Substitutions in a minibinder against sigma-70 region 4

The target was region 4 of sigma-70 from [Eubacterium] siraeum.

Target sequence: MTAKEYLSRYHLINIRINQKIDQQRQLRELATNISPSSGGGHSSGVSDKVGTAVAKIATLEQEINAEIDELIRVKAEIERTVSAVSDERLRLILIARYINCKTFEYIACEMHYSYKQICRLHGKALLRMQDVLECPIASVI

Starting binder sequence: MEEFIELLVEVAKEFAKKMSKLERERRRFKKKAEKGELSEEEKAEQRAVDRAIARLRTRFQIRAPYAVKFLENGNLKSALKQLEKVEKFIQSN

Here is the predicted structure of the unmutated complex.
Amino acid sequence: MTAKEYLSRYHLINIRINQKIDQQRQLRELATNISPSSGGGHSSGVSDKVGTAVAKIATLEQEINAEIDELIRVKAEIERTVSAVSDERLRLILIARYINCKTFEYIACEMHYSYKQICRLHGKALLRMQDVLECPIASVI
Amino acid sequence: MEEFIELLVEVAKEFAKKMSKLERERRRFKKKAEKGELSEEEKAEQRAVDRAIARLRTRFQIRAPYAVKFLENGNLKSALKQLEKVEKFIQSN
Repeated sequence: MTAKEYLSRYHLINIRINQKIDQQRQLRELATNISPSSGGGHSSGVSDKVGTAVAKIATLEQEINAEIDELIRVKAEIERTVSAVSDERLRLILIARYINCKTFEYIACEMHYSYKQICRLHGKALLRMQDVLECPIASVI
Repeated sequence: MEEFIELLVEVAKEFAKKMSKLERERRRFKKKAEKGELSEEEKAEQRAVDRAIARLRTRFQIRAPYAVKFLENGNLKSALKQLEKVEKFIQSN
């Protein structure tokens, strides 16, 4: 796994959760609009579609909660791994970029660097992260 | 809506109260460390306080925005559930 792929997991999980929440909302709207009248159902096909939507809503709820729990674990894991990078500037860039989802232009402004300098430091930060991720446990044994 | 706002306010107050307590403990350890007076046991307690602060902040920072997202999408039950998870975490400490 590349350092960039590792670091991008927080944002990708966020995207996945939001997509599932939106899907759940759409299913709730469909279930509400398909509801049979209280005076009787139209056909077994309509009742089956409502039941299917309700079941899928329940499944999505379980998946979303699991994904939010995973997001909490992943944020803490990434922050711990980034803390192993000795250069504070590189740590600050990684957190701002991959946890706080800031643009390089924003980060450059905040840290008083040029855009080109931030891009260069970010490349260095990815190389240092790759070294941290590839640190073999066998080196201790 | 009103139920969500009430829980959000309560959770925010509990979060602030707990965070203030943990921050006071962290400052006490910092002050003692400047005097060179931390035992190894107290260094472990300092690390535990730092971890508790990080865990509490992370749970609030992640669940509160998703609670709002659920509410914006008309899912009050799920919005409340996210806040209740934070509340229970705060209370379990």

Every structure and outcome described here was computed, and none rests on a binding measurement.

1. Phe70→Arg, in the binder's second helix, scored far below the starting design, which was the first incumbent. The phenyl ring had rested on the target's Ile21 and Ile64, and the variant had no reliably modelled complex. A charged group was probably a poor partner for these hydrocarbon side chains.

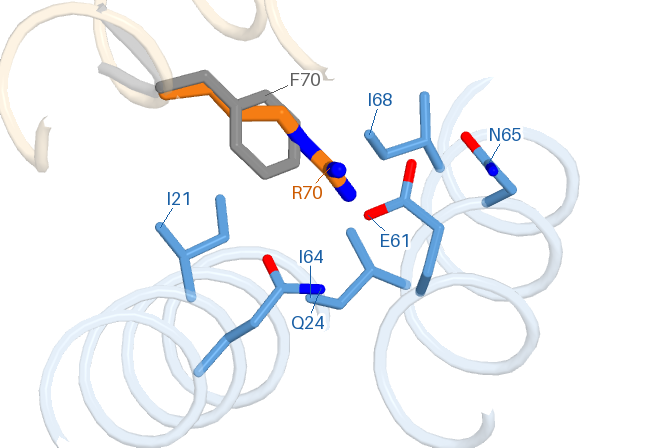
Phe70→Arg is overlaid on the incumbent's pose near target Ile21, Ile64 and Ile68, with the old side chain gray, the new one orange and target residues blue. Each close-up shows one of several predicted models, with close polar atoms joined by dashes; some don't hold up in repeat predictions, and the text doesn't count them.

2. With Gln82→Arg, in the third helix, predicted binding was much weaker. Glutamine had made a hydrogen bond to the target's Asn65. Arginine can also donate hydrogen bonds, but its extra length may have been hard to accommodate, and the binder's placement became uncertain.

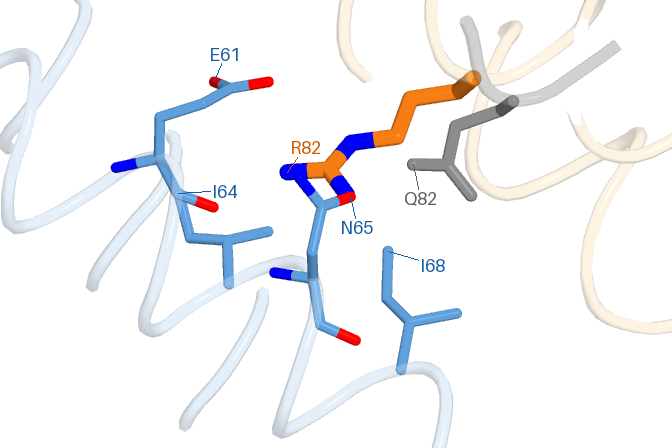
Gln82→Arg is overlaid on the incumbent's pose near target Glu61 and Asn65.

3. Tyr66→Arg and Lys69→Arg, both in the second helix, were together predicted to bind far worse. Tyrosine had hydrogen-bonded to the target's Asn14, including its backbone, while lying against Ile17, Ile21 and Ile68. Lysine had touched target Ile21 and formed a salt bridge with Asp22. No dependable complex emerged, and the two effects could not be separated.

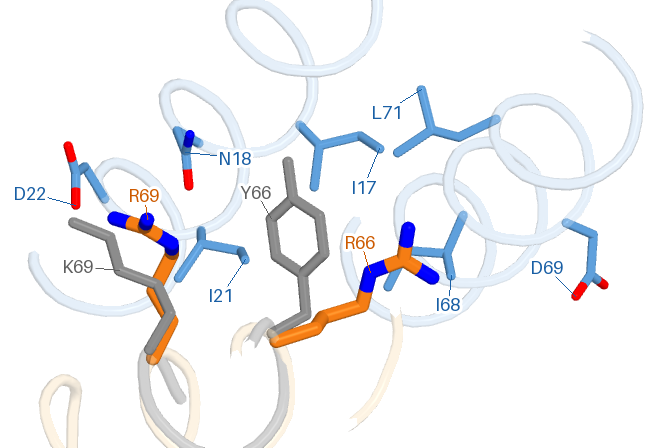
Tyr66→Arg and Lys69→Arg are overlaid on the incumbent's pose near target Ile17, Ile21, Asp22 and Ile68.

4. Tyr66→His alone greatly reduced predicted binding and left the docking in doubt. Histidine kept an aromatic ring, but a smaller, more polar one. It probably could not both cover the target's isoleucines and reach Asn14 as tyrosine had.

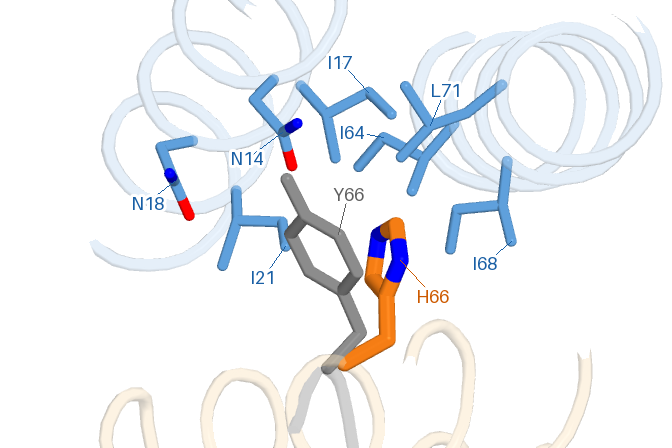
Tyr66→His is overlaid on the incumbent's pose near target Asn14, Ile17, Ile21 and Ile68.

5. Asn73→Gly with Lys85→Met made the binder much less likely to bind, by the model. Asn73, late in the second helix, had leaned on the target's Arg25, while Lys85, in the third, only grazed Asn65. Glycine removed a side chain and may have loosened the helix, but with no trustworthy complex, neither substitution could be singled out.

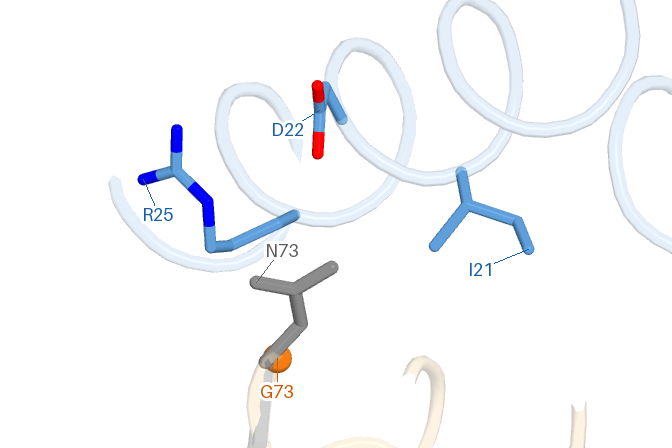
Asn73→Gly is overlaid on the incumbent's pose near target Ile21, Asp22 and Arg25.

6. Phe70→Arg combined with Ser78→Gly scored far below the incumbent. Glycine removed the third-helix hydroxyl that had bonded to the target's Glu61, and the model found no settled arrangement. Since Arg70 alone had caused a large drop, the result said little about the serine.

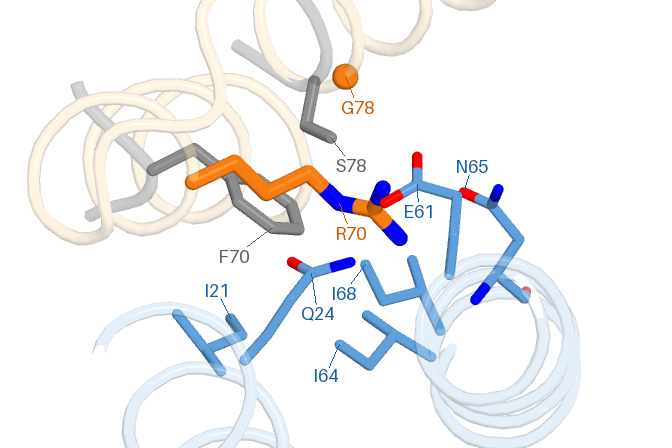
Phe70→Arg and Ser78→Gly are overlaid on the incumbent's pose near target Ile21, Glu61 and Ile64.

7. For Phe70→Glu, predicted binding was far weaker, with no reliable complex. Both a negative and a positive charge had now fared badly beside the target's Ile21 and Ile64, suggesting that this patch called for a nonpolar partner.

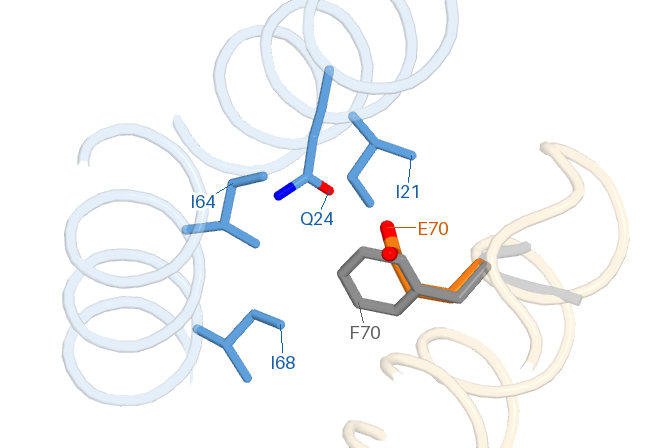
Phe70→Glu is overlaid on the incumbent's pose near target Ile21, Ile64 and Ile68.

8. Arg55→Met, in the second helix, improved predicted binding, and the variant became the incumbent. Neither residue held a lasting contact with the target. Elsewhere, the binder's Gln61 replaced its Thr58 as hydrogen-bond partner to target Lys75, and binder Asn73 gained contact with target Ile21. The benefit was presumably indirect, perhaps a small shift in how the helix sat.

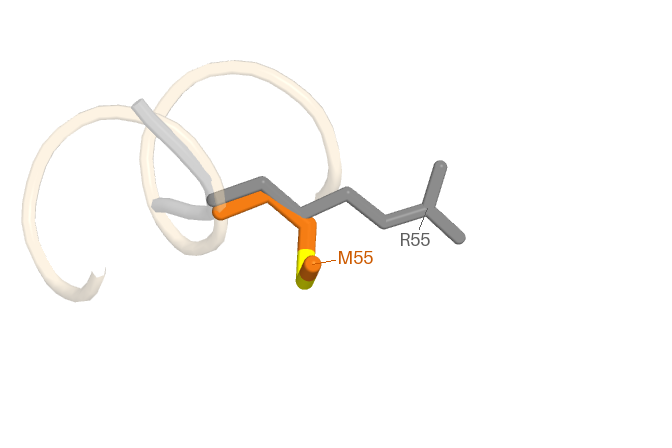
Arg55→Met is shown with no target residue near enough to draw.

9. Ile62→Ala, also in the second helix, was predicted to bind far worse. Isoleucine had nestled against the target's Leu71, Ile72 and Lys75. A lone methyl group probably left this largely nonpolar surface poorly covered, and the complex could no longer be modelled with confidence.

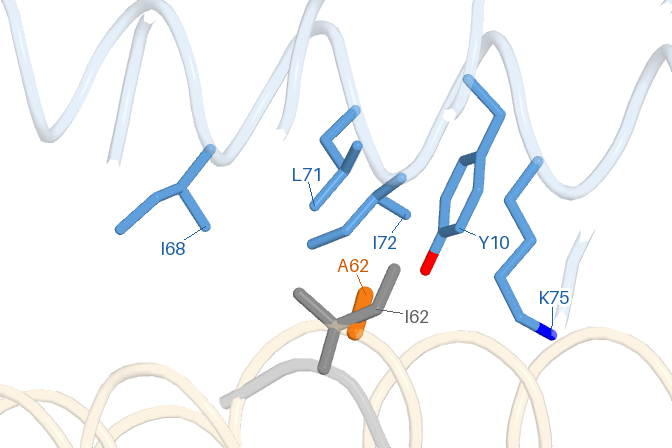
Ile62→Ala is shown near target Leu71, Ile72 and Lys75.

10. Val9→Pro in the first helix and Lys77→Arg in the third gave stronger predicted binding, and both were carried forward. Neither position touched the target consistently, before or after, so the contacts did not explain the gain. Proline usually disrupts helices, which made this a poor basis for a general rule.

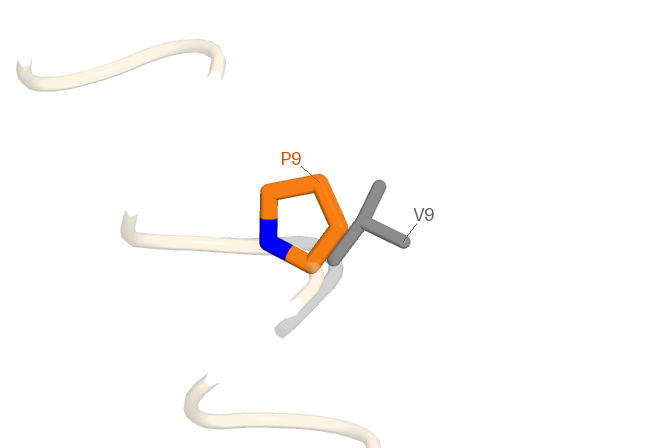
Val9→Pro is shown with no target residue near enough to draw.

11. Gln82→Tyr scored far below the incumbent, and no convincing complex formed. The flexible amide that had bonded to the target's Asn65 gave way to a rigid ring. As with arginine, the larger side chain may have fitted poorly.

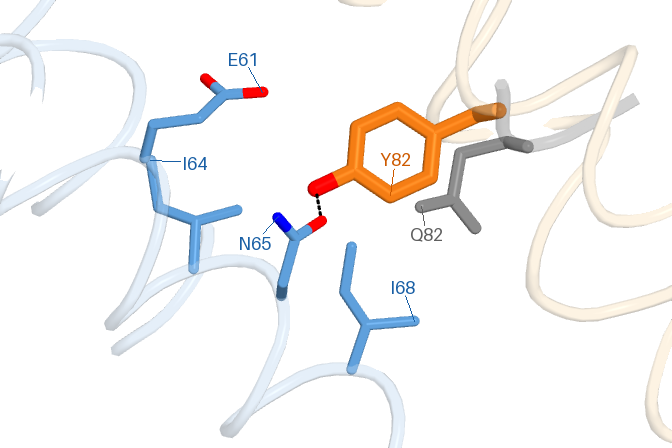
Gln82→Tyr is shown near target Glu61, Asn65 and Ile68.

12. Ser78→Leu left predicted binding essentially unchanged and was not kept. Leucine lay against the target's Glu61 where serine had hydrogen-bonded to it. Binder Arg77 gained a salt bridge to that glutamate, while binder Asn75 lost its bond to it and Tyr66 lost its bond to the target's Asn14 backbone. Gains and losses appeared to balance.

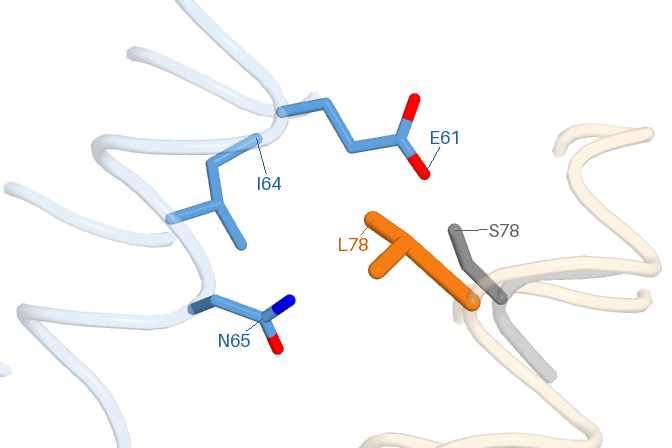
Ser78→Leu is shown near target Glu61, Ile64 and Asn65.

13. Gln61→Ala, in the second helix, was less likely to bind, by the model. Alanine could not make glutamine's hydrogen bond to the target's Lys75, and binder Asn73 lost its contact with target Ile21 and its bond to Arg25. New contacts, including a salt bridge from binder Lys85 to target Asp69, apparently did not compensate.

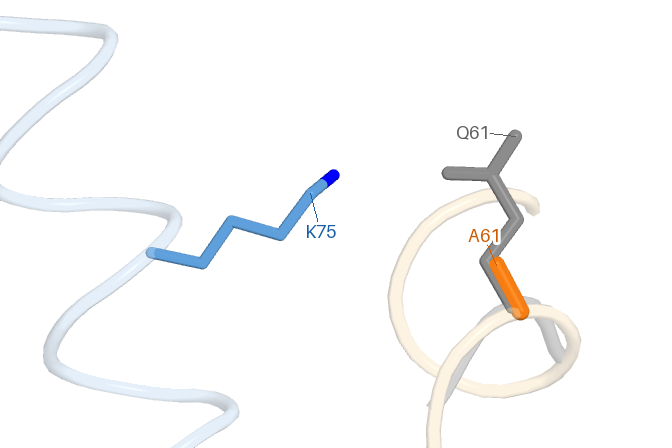
Gln61→Ala is shown near target Lys75.

14. Asn75→Phe, in the loop between the second and third helices, scored level with the incumbent, which stayed. Asparagine had touched the target's Arg28 and hydrogen-bonded to Glu61. The ring instead spread over target Gln24, Arg25, Arg28 and Ile57, so broader packing seemed merely to offset the lost polar contact.

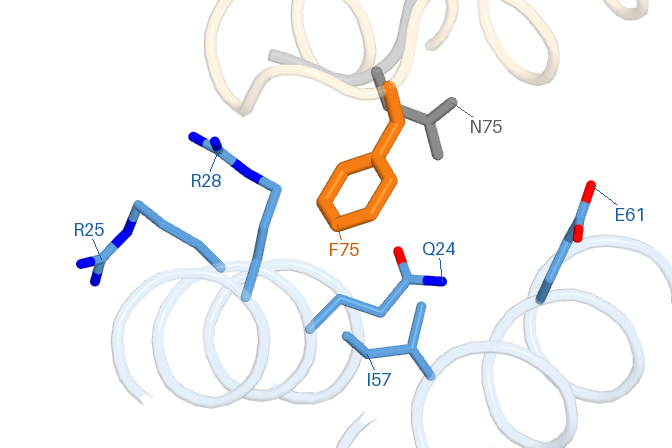
Asn75→Phe is shown near target Gln24, Arg25, Arg28 and Ile57.

15. Arg59→Met with Asn75→Gln was predicted to bind about equally well and was not adopted. Methionine, in the second helix, kept arginine's contact with the target's Ile72, suggesting that the hydrocarbon portion supplied it. Glutamine bonded to target Gln24 and Arg28 instead of Glu61. Binder Lys69 gained a hold on target Asn18, while binder Asn73 let go of Ile21 and Arg25.

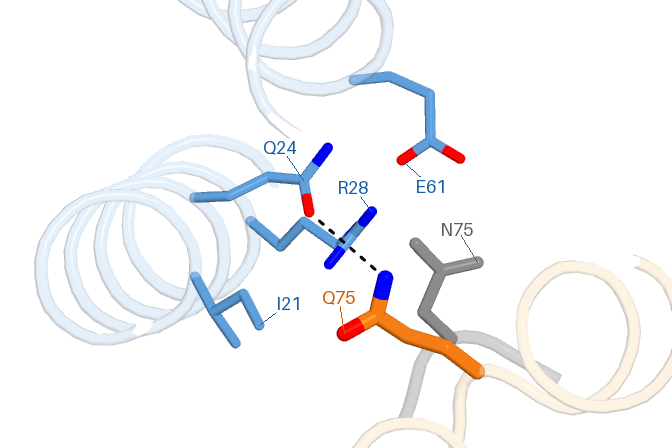
Asn75→Gln is shown near target Gln24, Arg28 and Glu61.

16. Gln82→Arg, now made in the newer incumbent, weakened predicted binding, though less severely than before. Arginine kept the hydrogen bond to the target's Asn65 and added a salt bridge to Glu61. However, binder Phe70 lost contact with target Ile68, and binder Asn73 lost its Ile21 contact and Arg25 bond. Accommodating the longer side chain may have cost more than the salt bridge returned.

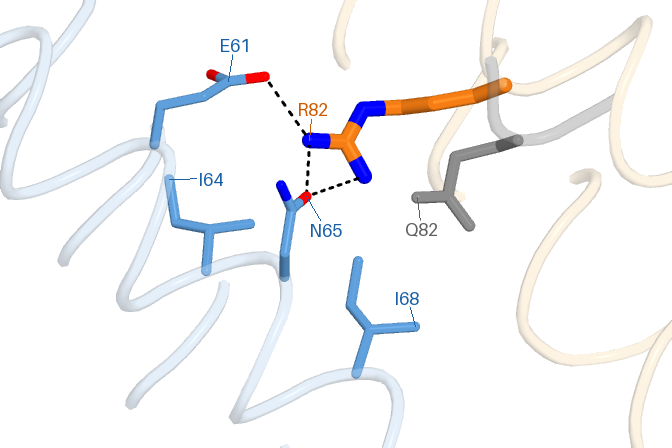
Gln82→Arg is shown near target Glu61, Asn65 and Ile68.

17. Ile62→Glu with Phe70→Ile sharply reduced predicted binding and yielded no credible complex. Glutamate put a charge where isoleucine had met the target's Leu71, Ile72 and Lys75. Position 70 stayed nonpolar but lost the ring that had covered target Ile21, Ile64 and Ile68. The earlier alanine result made position 62 a plausible cause, but neither substitution was tested alone.

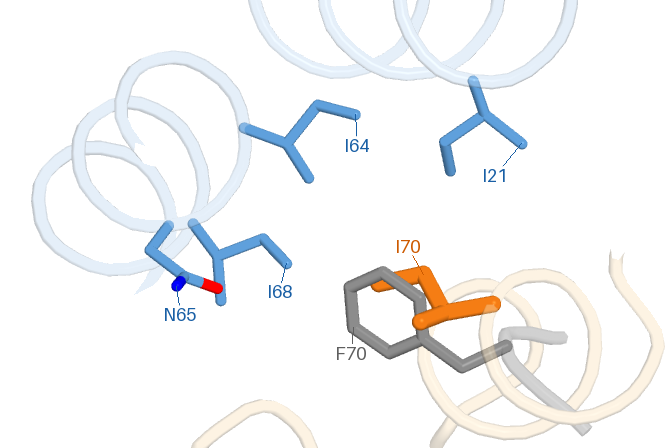
Phe70→Ile is shown near target Ile21, Ile64 and Ile68.

18. Phe70→Leu scored above the incumbent and replaced it. Of the target isoleucines that the ring had touched, leucine retained only Ile21. Meanwhile binder Lys69 gained packing and a hydrogen bond with target Asn18, and binder Asn73 gained a backbone hydrogen bond with target Arg28. A smaller side chain that remained nonpolar may have let its neighbours settle closer.

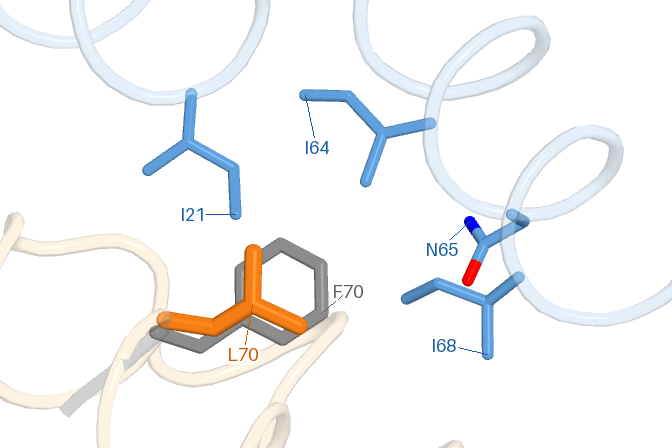
Phe70→Leu is shown near target Ile21, Ile64 and Ile68.

19. Arg77→Lys, a return to the original residue, made no appreciable difference to predicted binding, and arginine was retained. Both side chains only brushed the target's Glu61. This hinted that Pro9 lay behind the earlier joint gain, although the binder had since changed at position 70.

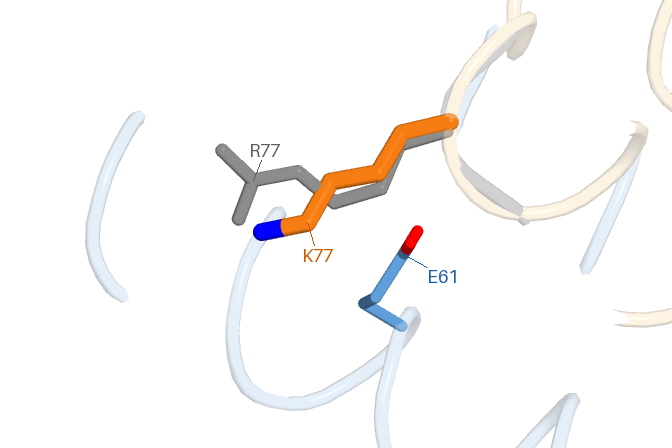
Arg77→Lys is shown near target Glu61.

The best design carried Val9→Pro, Arg55→Met, Phe70→Leu and Lys77→Arg. It was predicted to bind far better than the starting design, with a confidently modelled interface.

Final binder sequence: MEEFIELLPEVAKEFAKKMSKLERERRRFKKKAEKGELSEEEKAEQRAVDRAIAMLRTRFQIRAPYAVKLLENGNLRSALKQLEKVEKFIQSN

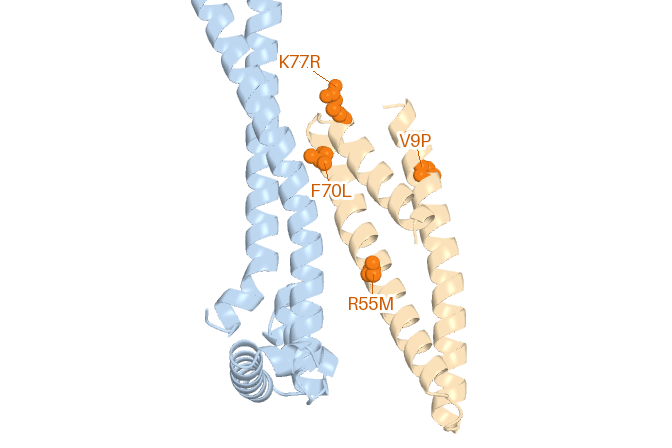
The final complex is shown with the target pale blue, the binder pale orange and side chains that differ from the start as orange spheres.

The predictions favored a binder whose second helix covered the target's nonpolar surface at positions 62, 66 and 70. Position 62 suited a substantial aliphatic side chain against target Leu71 and Ile72. Position 66 suited tyrosine, which lay on target Ile17, Ile21 and Ile68 while bonding to Asn14 and Asn18. Position 70 needed a nonpolar side chain against target Ile21, with leucine preferred to phenylalanine.

Around this core, the predictions favored glutamine at binder position 82, facing target Asn65, and glutamine over alanine at 61, although the latter's bond to target Lys75 did not persist in the final model. That model also paired binder Lys69 with target Asn18, Asn73 with Arg25 and Arg28, and Arg63 and Lys85 with Asp69, though these binder residues were never varied alone. Binder positions 75, 77 and 78 tolerated alternatives, and methionine was preferred at 55 despite making no steady contact.

The changes to avoid, by these predictions, were a charge at position 70, truncation at 62, histidine at 66 and larger side chains at 82. An added salt bridge or broader packing did not improve predicted binding when other contacts were lost in exchange.